Biochemist: Which surface of the target does this nanobody cover? The target is the TRAM domain of RimO, the ribosomal protein uS12 methylthiotransferase, from Pseudomonas entomophila.

Target sequence: QQRIGKEIEVLIDEVEEQGSVGRSFFDAPEIDGSVFIDGDHGFKPGDKVRCRIVDADEYDMWAEPI

Starting nanobody: EVQVVESGGGLVQPGGSLRLSCAASGFSSGDKLRNIGWYRQAPGNQHERVAIIYRSGIAFYPDSVKGRFTISRDNAKNTGYLQMNSLKSEDTAVYYCATFLRLSDGRIQTYWGQGTQVTVSS

This is the structural model for those sequences.
Amino acid sequence: QQRIGKEIEVLIDEVEEQGSVGRSFFDAPEIDGSVFIDGDHGFKPGDKVRCRIVDADEYDMWAEPI
Amino acid sequence: EVQVVESGGGLVQPGGSLRLSCAASGFSSGDKLRNIGWYRQAPGNQHERVAIIYRSGIAFYPDSVKGRFTISRDNAKNTGYLQMNSLKSEDTAVYYCATFLRLSDGRIQTYWGQGTQVTVSS
Repeated sequence: QQRIGKEIEVLIDEVEEQGSVGRSFFDAPEIDGSVFIDGDHGFKPGDKVRCRIVDADEYDMWAEPI
Repeated sequence: EVQVVESGGGLVQPGGSLRLSCAASGFSSGDKLRNIGWYRQAPGNQHERVAIIYRSGIAFYPDSVKGRFTISRDNAKNTGYLQMNSLKSEDTAVYYCATFLRLSDGRIQTYWGQGTQVTVSS
């Protein structure tokens, strides 16, 4: 919950039709899971994308590109 | 089994309004509805996300509908809504609701409705 609104940099691992999956560069130990980015934004694997966290659960985060 | 049902489509004149509903049901214990998104597709076009709302309540819209469409959700009912105002002929499309769940076994799964037709015509 406290992660919502924070800006993070996401390294894109996979790109699919419905969205992308990546990982955060954050140092925070609790940010260990995947970052889901909904929608087609033209990303490629290996891209670094500035995002804002819009939702999270105990495993993963959801983010939107800024 | 998870079911997603859209309603509220129809024929409307330019400048009119429609409200779409997206009801999701059939969740197992521990399933959590994360995102609710509305997508549309007109003949000959790729589908377009026109709104998304996260469980947090944060919402996003593309410029083509910003200021005219409003997405909302009722988490107690697992239902999303799309209020569409100032409709234009360019908004004519089949509108699909997509729901994104965190399943109790840890998977993320998307469930789509069957679509509801919105036609904006004089």

Structural biologist: It covers an acidic patch of strands and loops, where target D38, D55, D57, D60 and E64 accompany hydrophobic F36, V54 and W62. Numbering is sequential along each chain, not an antibody scheme. All structures and binding effects here are computed, so experiments could disagree.

Biochemist: The first candidate changes R to D at position 102 and I to L at position 108, in the binder's CDR3. What happens?

Structural biologist: Binder R102 forms salt bridges with target D57 and D60, while binder I108 rests against target F36 and W62. The pair brings a large predicted loss, with no reliable bound arrangement. Aspartate probably repels the acidic loop, though the leucine could contribute.

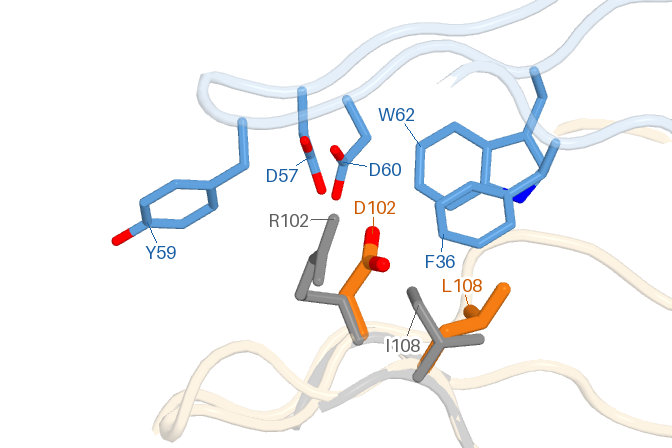
R to D at position 102 and I to L at position 108, overlaid on the earlier pose near target F36, D57, D60 and W62, with old side chains gray, new ones orange and target residues blue. Only one of the repeated predictions is pictured each time, with dashes for its possible hydrogen bonds; a bond that most other predictions lack is treated as absent in the text.

Biochemist: What about R to Y at position 102 alone?

Structural biologist: This replaces the same partner of target D57 and D60. Predicted affinity falls sharply, and the binder's placement becomes uncertain. Neutral tyrosine cannot form salt bridges, which suggests the charge matters.

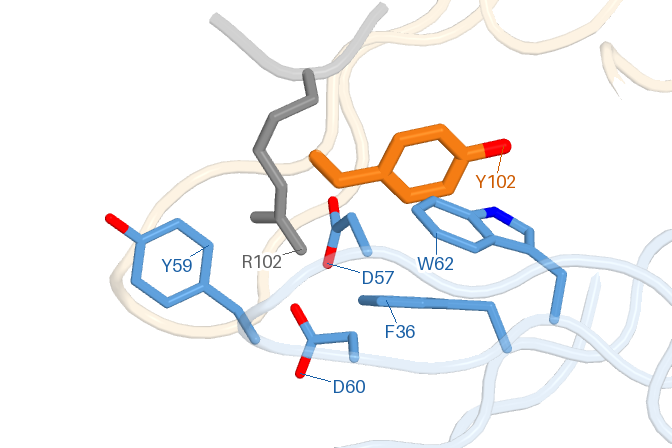
R to Y at position 102, overlaid on the earlier pose near target D57, Y59 and D60.

Biochemist: And in CDR2, I to Y at position 52 with Y to R at position 54?

Structural biologist: Binder I52 touches target D38. Binder Y54 lies against target V54, D55, W62 and E64, hydrogen bonding to the last. Computed binding goes far down, leaving no dependable complex. Lost ring packing or crowding at position 52 could be responsible. The starting design remains the current lead.

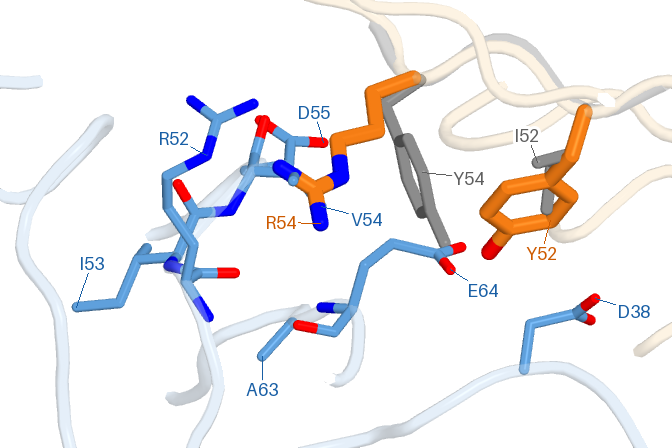
I to Y at position 52 and Y to R at position 54, overlaid on the earlier pose near target D38, V54 and E64.

Biochemist: How do I to V at position 108 and Q to E at position 109 fare?

Structural biologist: In CDR3, I108 touches target F36 and W62, while binder Q109 has no lasting partner. This is a predicted gain, and both mutations enter the current lead. Binder V108 keeps only target F36, binder E109 makes no steady contact, and binder F100 now reaches target F36 and W62. The smaller valine may make room for that ring, but neither mutation is isolated.

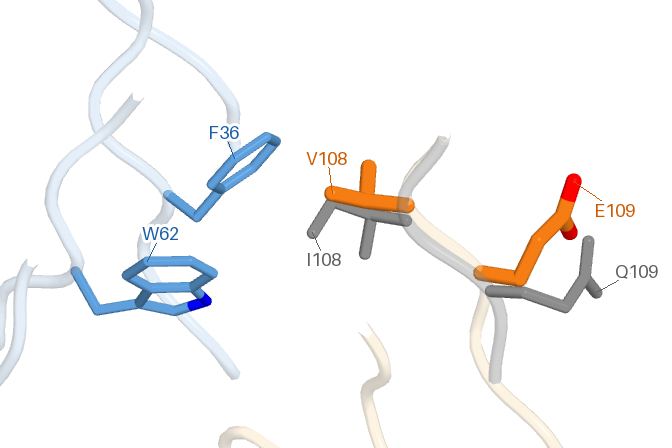
I to V at position 108 and Q to E at position 109, with target F36 and W62.

Biochemist: On that background, what about N to Y at position 35 with R to K at position 102?

Structural biologist: Binder N35, in CDR1, grazes target W62. Binder R102 pairs with target D57 and D60 and also leans on target Y59. The combination is predicted to diminish binding greatly. There is no trustworthy complex to inspect, and either mutation could be the cause.

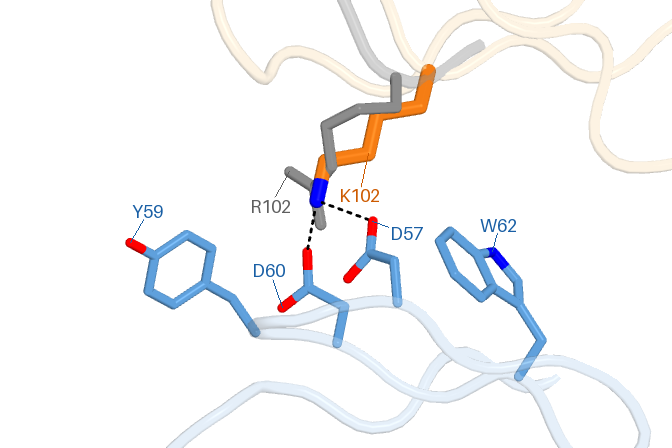
R to K at position 102, with target D57, Y59, D60 and W62.

Biochemist: Suppose N to Y at position 35 comes with R to L at position 55?

Structural biologist: Binder R55, in CDR2, only brushes target D55, much as binder N35 brushes target W62. Predicted affinity falls steeply, without a settled binding mode. Suspicion turns to the tyrosine shared by these two candidates.

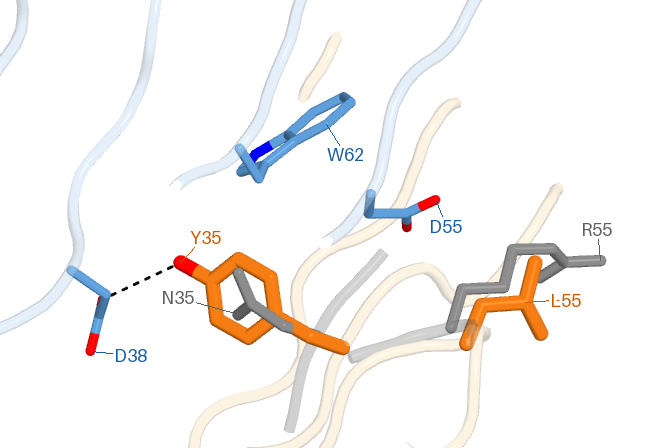
N to Y at position 35 and R to L at position 55, with target D38, D55 and W62.

Biochemist: And N to D at position 35 with Y to K at position 54?

Structural biologist: The asparagine skims target W62, while the tyrosine spans target V54, D55, W62 and E64. The predicted loss is large, and the docking is unreliable. Aspartate may be unwelcome near this acidic surface, and lysine probably cannot replace the ring's packing.

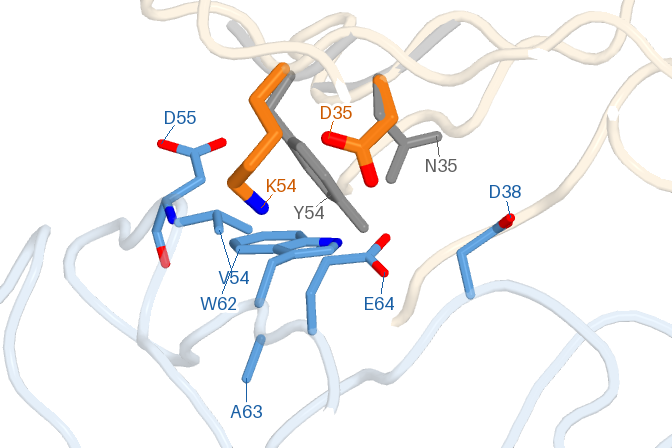
N to D at position 35 and Y to K at position 54, overlaid on the earlier pose near target D38, W62 and E64.

Biochemist: What does N to Y at position 35 do by itself?

Structural biologist: Binder N35 has just that light contact with target W62. Computed binding goes down sharply, with no clear placement. A bulky ring probably does not fit, and this mutation could account for the losses in both pairs containing it.

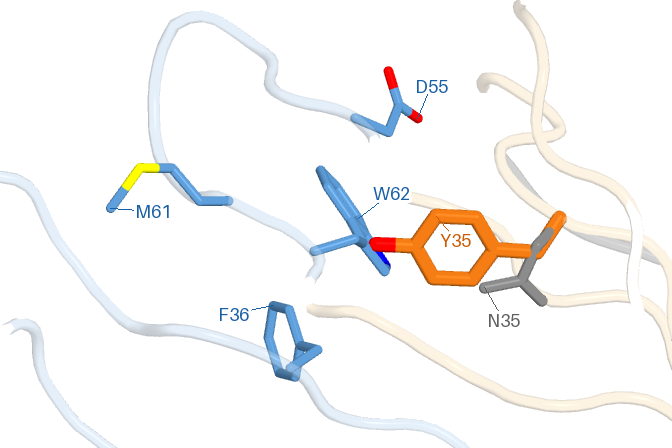
N to Y at position 35, overlaid on the earlier pose near target F36, D55 and W62.

Biochemist: What about R to L at position 55 with R to K at position 102?

Structural biologist: Binder R55 grazes target D55, and binder R102 engages target D57, Y59 and D60. Predicted affinity rises, so both mutations join the current lead. Binder K102 keeps both salt bridges and lies against target D57 instead of Y59, while binder L55 still hardly meets target D55. Lysine appears to supply the needed charge, but the contacts do not reveal which mutation helps.

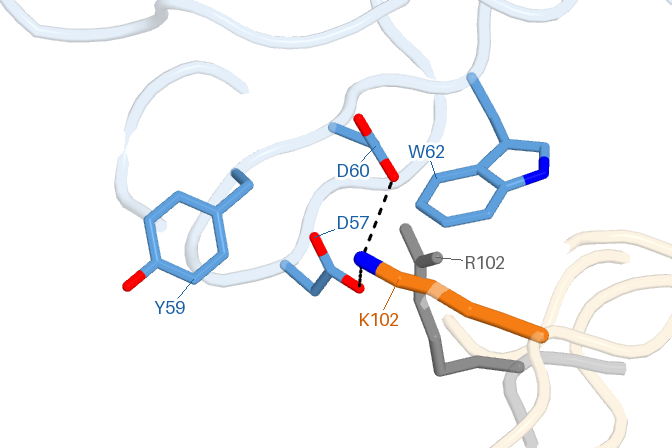
R to K at position 102, beside target D57, Y59 and D60.

Biochemist: How does Y to R at position 54 fare alone?

Structural biologist: The tyrosine covers target V54, D55 and W62 and hydrogen bonds to target E64. Arginine brings a large predicted loss and no credible complex. Despite the nearby acids, positive charge seems a poor substitute for the ring.

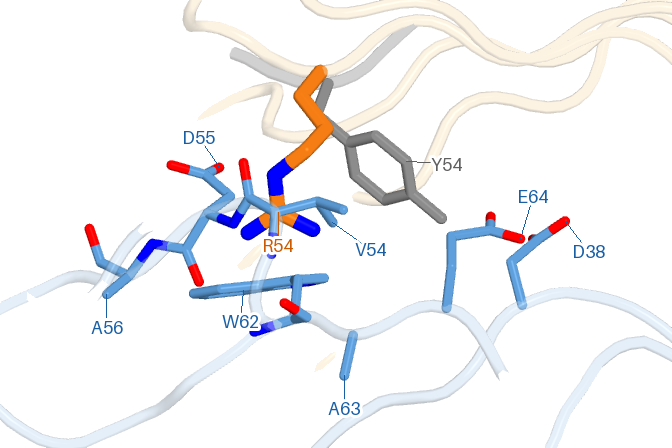
Y to R at position 54, overlaid on the earlier pose near target V54, D55, W62 and E64.

Biochemist: And Y to H at position 54 with S to Y at position 56?

Structural biologist: Alongside those tyrosine contacts, binder S56 hydrogen bonds to the backbone of target V54 and touches target D55. Predicted affinity falls greatly, and the binding mode is unresolved. Histidine may be too short to reach target E64, and the new tyrosine may disrupt the backbone bond.

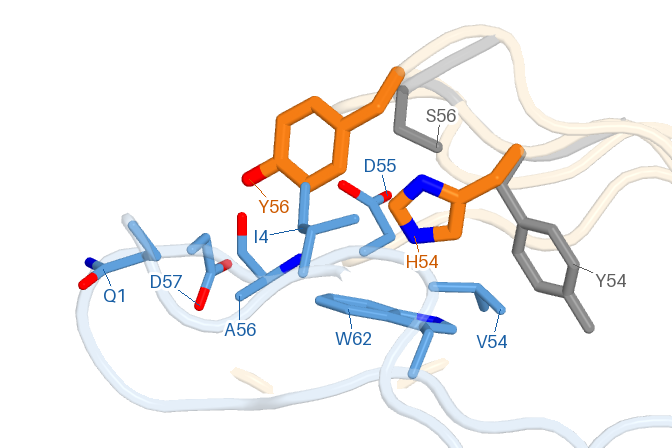
Y to H at position 54 and S to Y at position 56, overlaid on the earlier pose near target I4, V54, D55 and W62.

Biochemist: What follows from F to V at position 60?

Structural biologist: Binder F60, in CDR2, sits against target V54 and E64. The mutation is predicted to boost binding and is carried into the current lead. Valine retains only target E64. Elsewhere, the backbone of binder L55 gains a hydrogen bond to target D55, and binder H47 loses contact with target E17. A smaller side chain may let CDR2 settle more favorably.

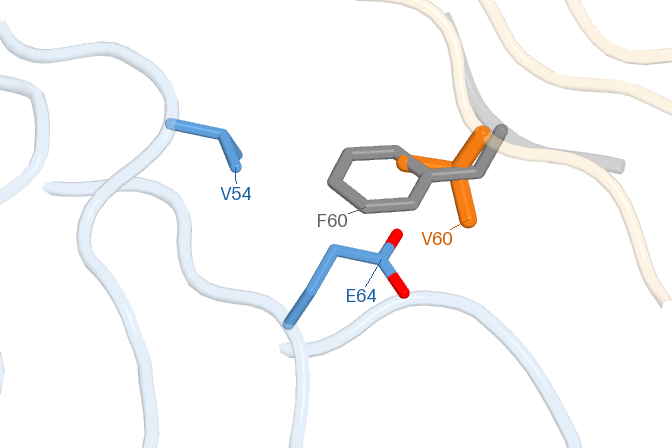
F to V at position 60, with target V54 and E64.

Biochemist: What about K to H at position 102?

Structural biologist: The lysine forms salt bridges with target D57 and D60. Computed binding goes down. Histidine hydrogen bonds to target D60 and touches target F36 and W62, but makes neither salt bridge. Binder F100 trades those aromatics for target D38, and binder T110 meets target Q18. Histidine is mostly neutral, and its new contacts apparently do not repay the lost charge.

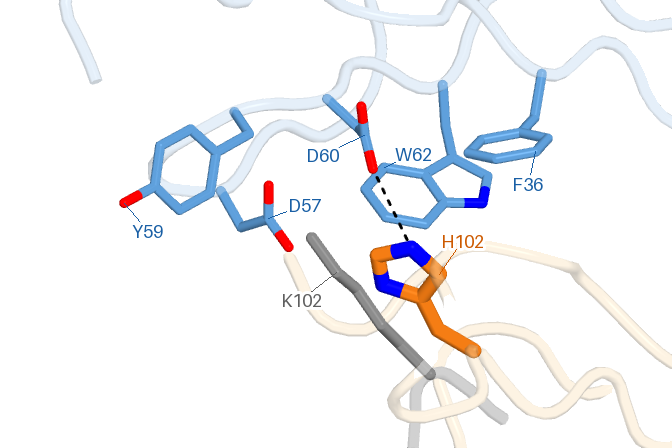
K to H at position 102, with target F36, D57, D60 and W62.

Biochemist: And V to N at position 60?

Structural biologist: The valine rests on target E64. Here the predicted loss is large. Asparagine scarcely reaches that residue, and binder R34 loses its hydrogen bond to the backbone of target A56. Since phenylalanine and valine both fare better, the position seems to prefer nonpolar packing.

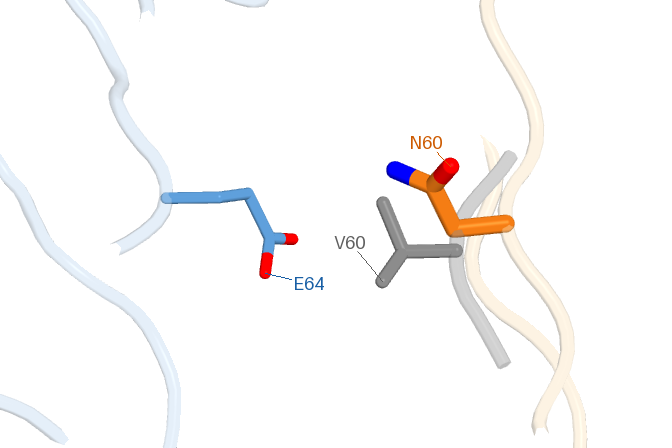
V to N at position 60, with target E64.

Biochemist: What does Y to N at position 54 do?

Structural biologist: It removes the ring lying across target V54, D55, W62 and E64. Predicted affinity falls steeply, with no dependable placement. A short amide probably cannot provide either the reach or the packing surface.

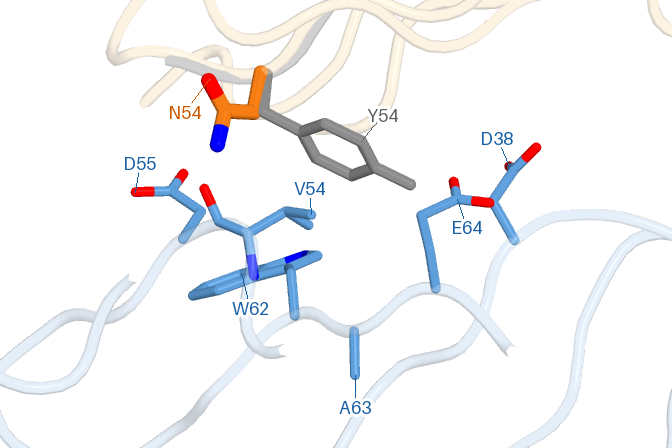
Y to N at position 54, overlaid on the earlier pose near target V54, D55, W62 and E64.

Biochemist: How about Y to S at position 54 with S to H at position 56?

Structural biologist: These replace the same ring and the serine bonded to the backbone of target V54. They are predicted to diminish binding severely, and new contacts cannot be read reliably. Losing the ring may suffice, although histidine could add to the damage.

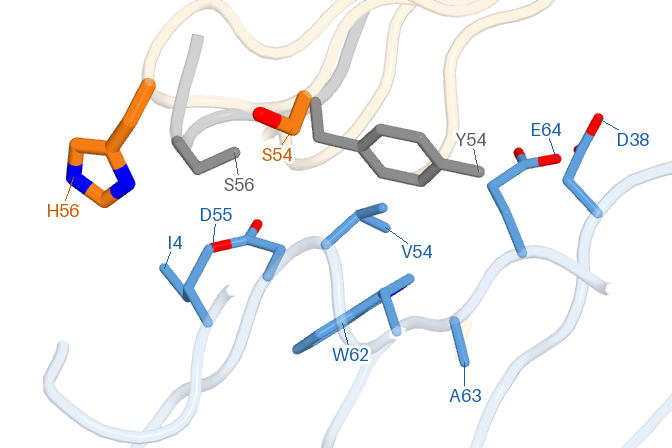
Y to S at position 54 and S to H at position 56, overlaid on the earlier pose near target V54, D55 and E64.

Biochemist: And N to P at position 35?

Structural biologist: In the current lead, N35 lightly touches target D38 and W62. Computed binding goes far down. Proline presses against target W62, but binder F100 loses target F36 and W62, and binder L55 loses its backbone bond to target D55. Proline's constrained backbone may shift the neighboring loops.

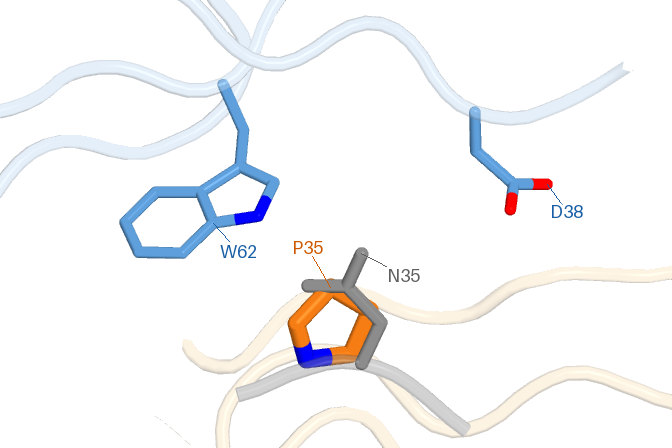
N to P at position 35, with target D38 and W62.

Biochemist: What about L to F at position 55 with I to P at position 58?

Structural biologist: Binder L55 makes that backbone bond to target D55, and binder I58 contacts target V54. The result is a large predicted loss. Proline keeps its neighbor, but phenylalanine only grazes target D55. Binder S56 swaps packing for a hydrogen bond with target D55, and binder F100 leaves target F36 and W62 for D38. Either mutation might reshape CDR2.

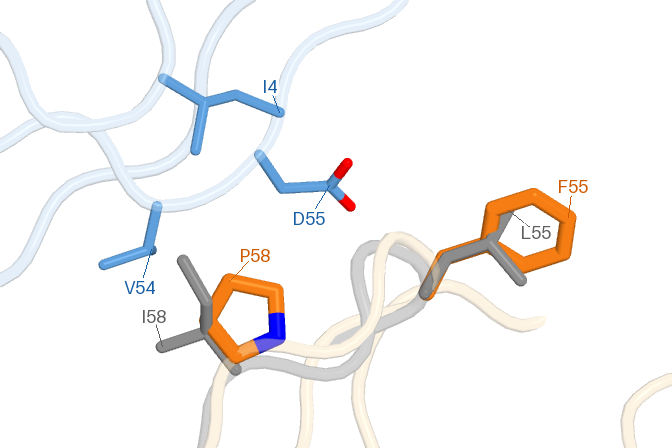
L to F at position 55 and I to P at position 58, with target I4, V54 and D55.

Biochemist: And S to Y at position 56 with I to P at position 58?

Structural biologist: Both old residues engage target V54, the serine through a hydrogen bond and the isoleucine through packing. Predicted affinity falls sharply. Proline still touches target V54, but the tyrosine meets target I4 and lacks the hydrogen bond. Binder Y54 and L55 also lose their holds on target D55. Bulk, proline or both may pull CDR2 off the strand.

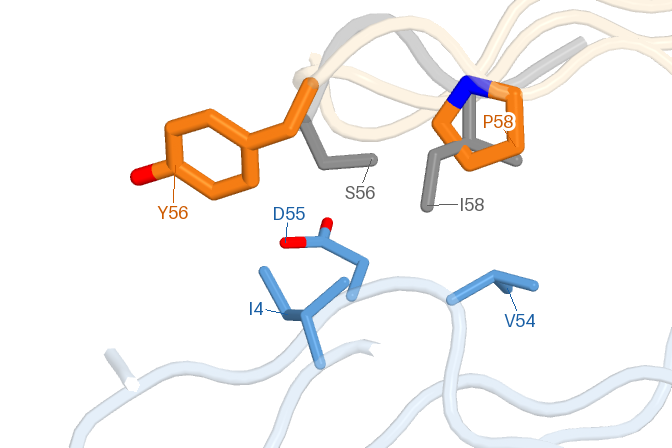
S to Y at position 56 and I to P at position 58, with target I4, V54 and D55.

Biochemist: Which design comes out best overall?

Structural biologist: The one carrying R to L at position 55, F to V at position 60, R to K at position 102, I to V at position 108 and Q to E at position 109. It shows a large predicted gain over the start, with a confidently modelled interface.

Its sequence: EVQVVESGGGLVQPGGSLRLSCAASGFSSGDKLRNIGWYRQAPGNQHERVAIIYLSGIAVYPDSVKGRFTISRDNAKNTGYLQMNSLKSEDTAVYYCATFLKLSDGRVETYWGQGTQVTVSS

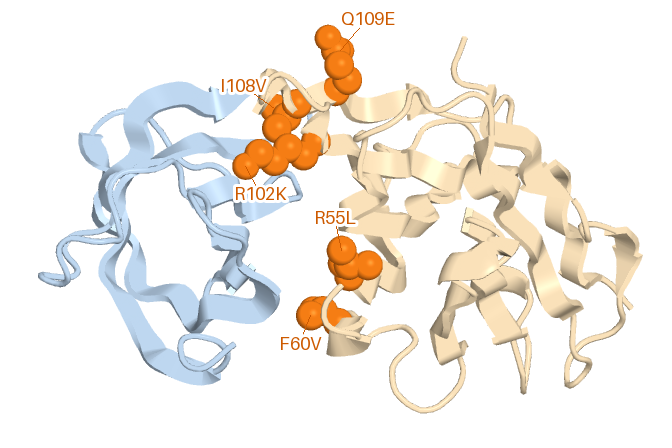
The whole final complex, with the target pale blue, the binder pale orange and side chains that differ from the start as orange spheres.

Biochemist: So what does this target want from a binder?

Structural biologist: The predictions favor a positive side chain at binder position 102, facing target D57 and D60, and tyrosine at binder position 54, spanning target V54, D55, W62 and E64. They favor compact, nonpolar valine at binder position 60. Valine at binder position 108 accompanies F100 settling onto target F36 and W62, though it arrives as part of a pair.

The best design also keeps binder S56 and I58 against target V54. Binder R34 pairs with target D55, binder R49 with target D38 and E64, and binder Y39 hydrogen bonds to target D38, but no candidate varies those three.

On the binder, the predictions argue against neutral or acidic residues at 102, replacing the tyrosine at 54, and asparagine at 60. Rings at 56 and proline at 58 look unfavorable, though only in paired mutations. Tyrosine and proline at 35 are each disfavored alone, so a residue that hardly meets the target is not necessarily free to change.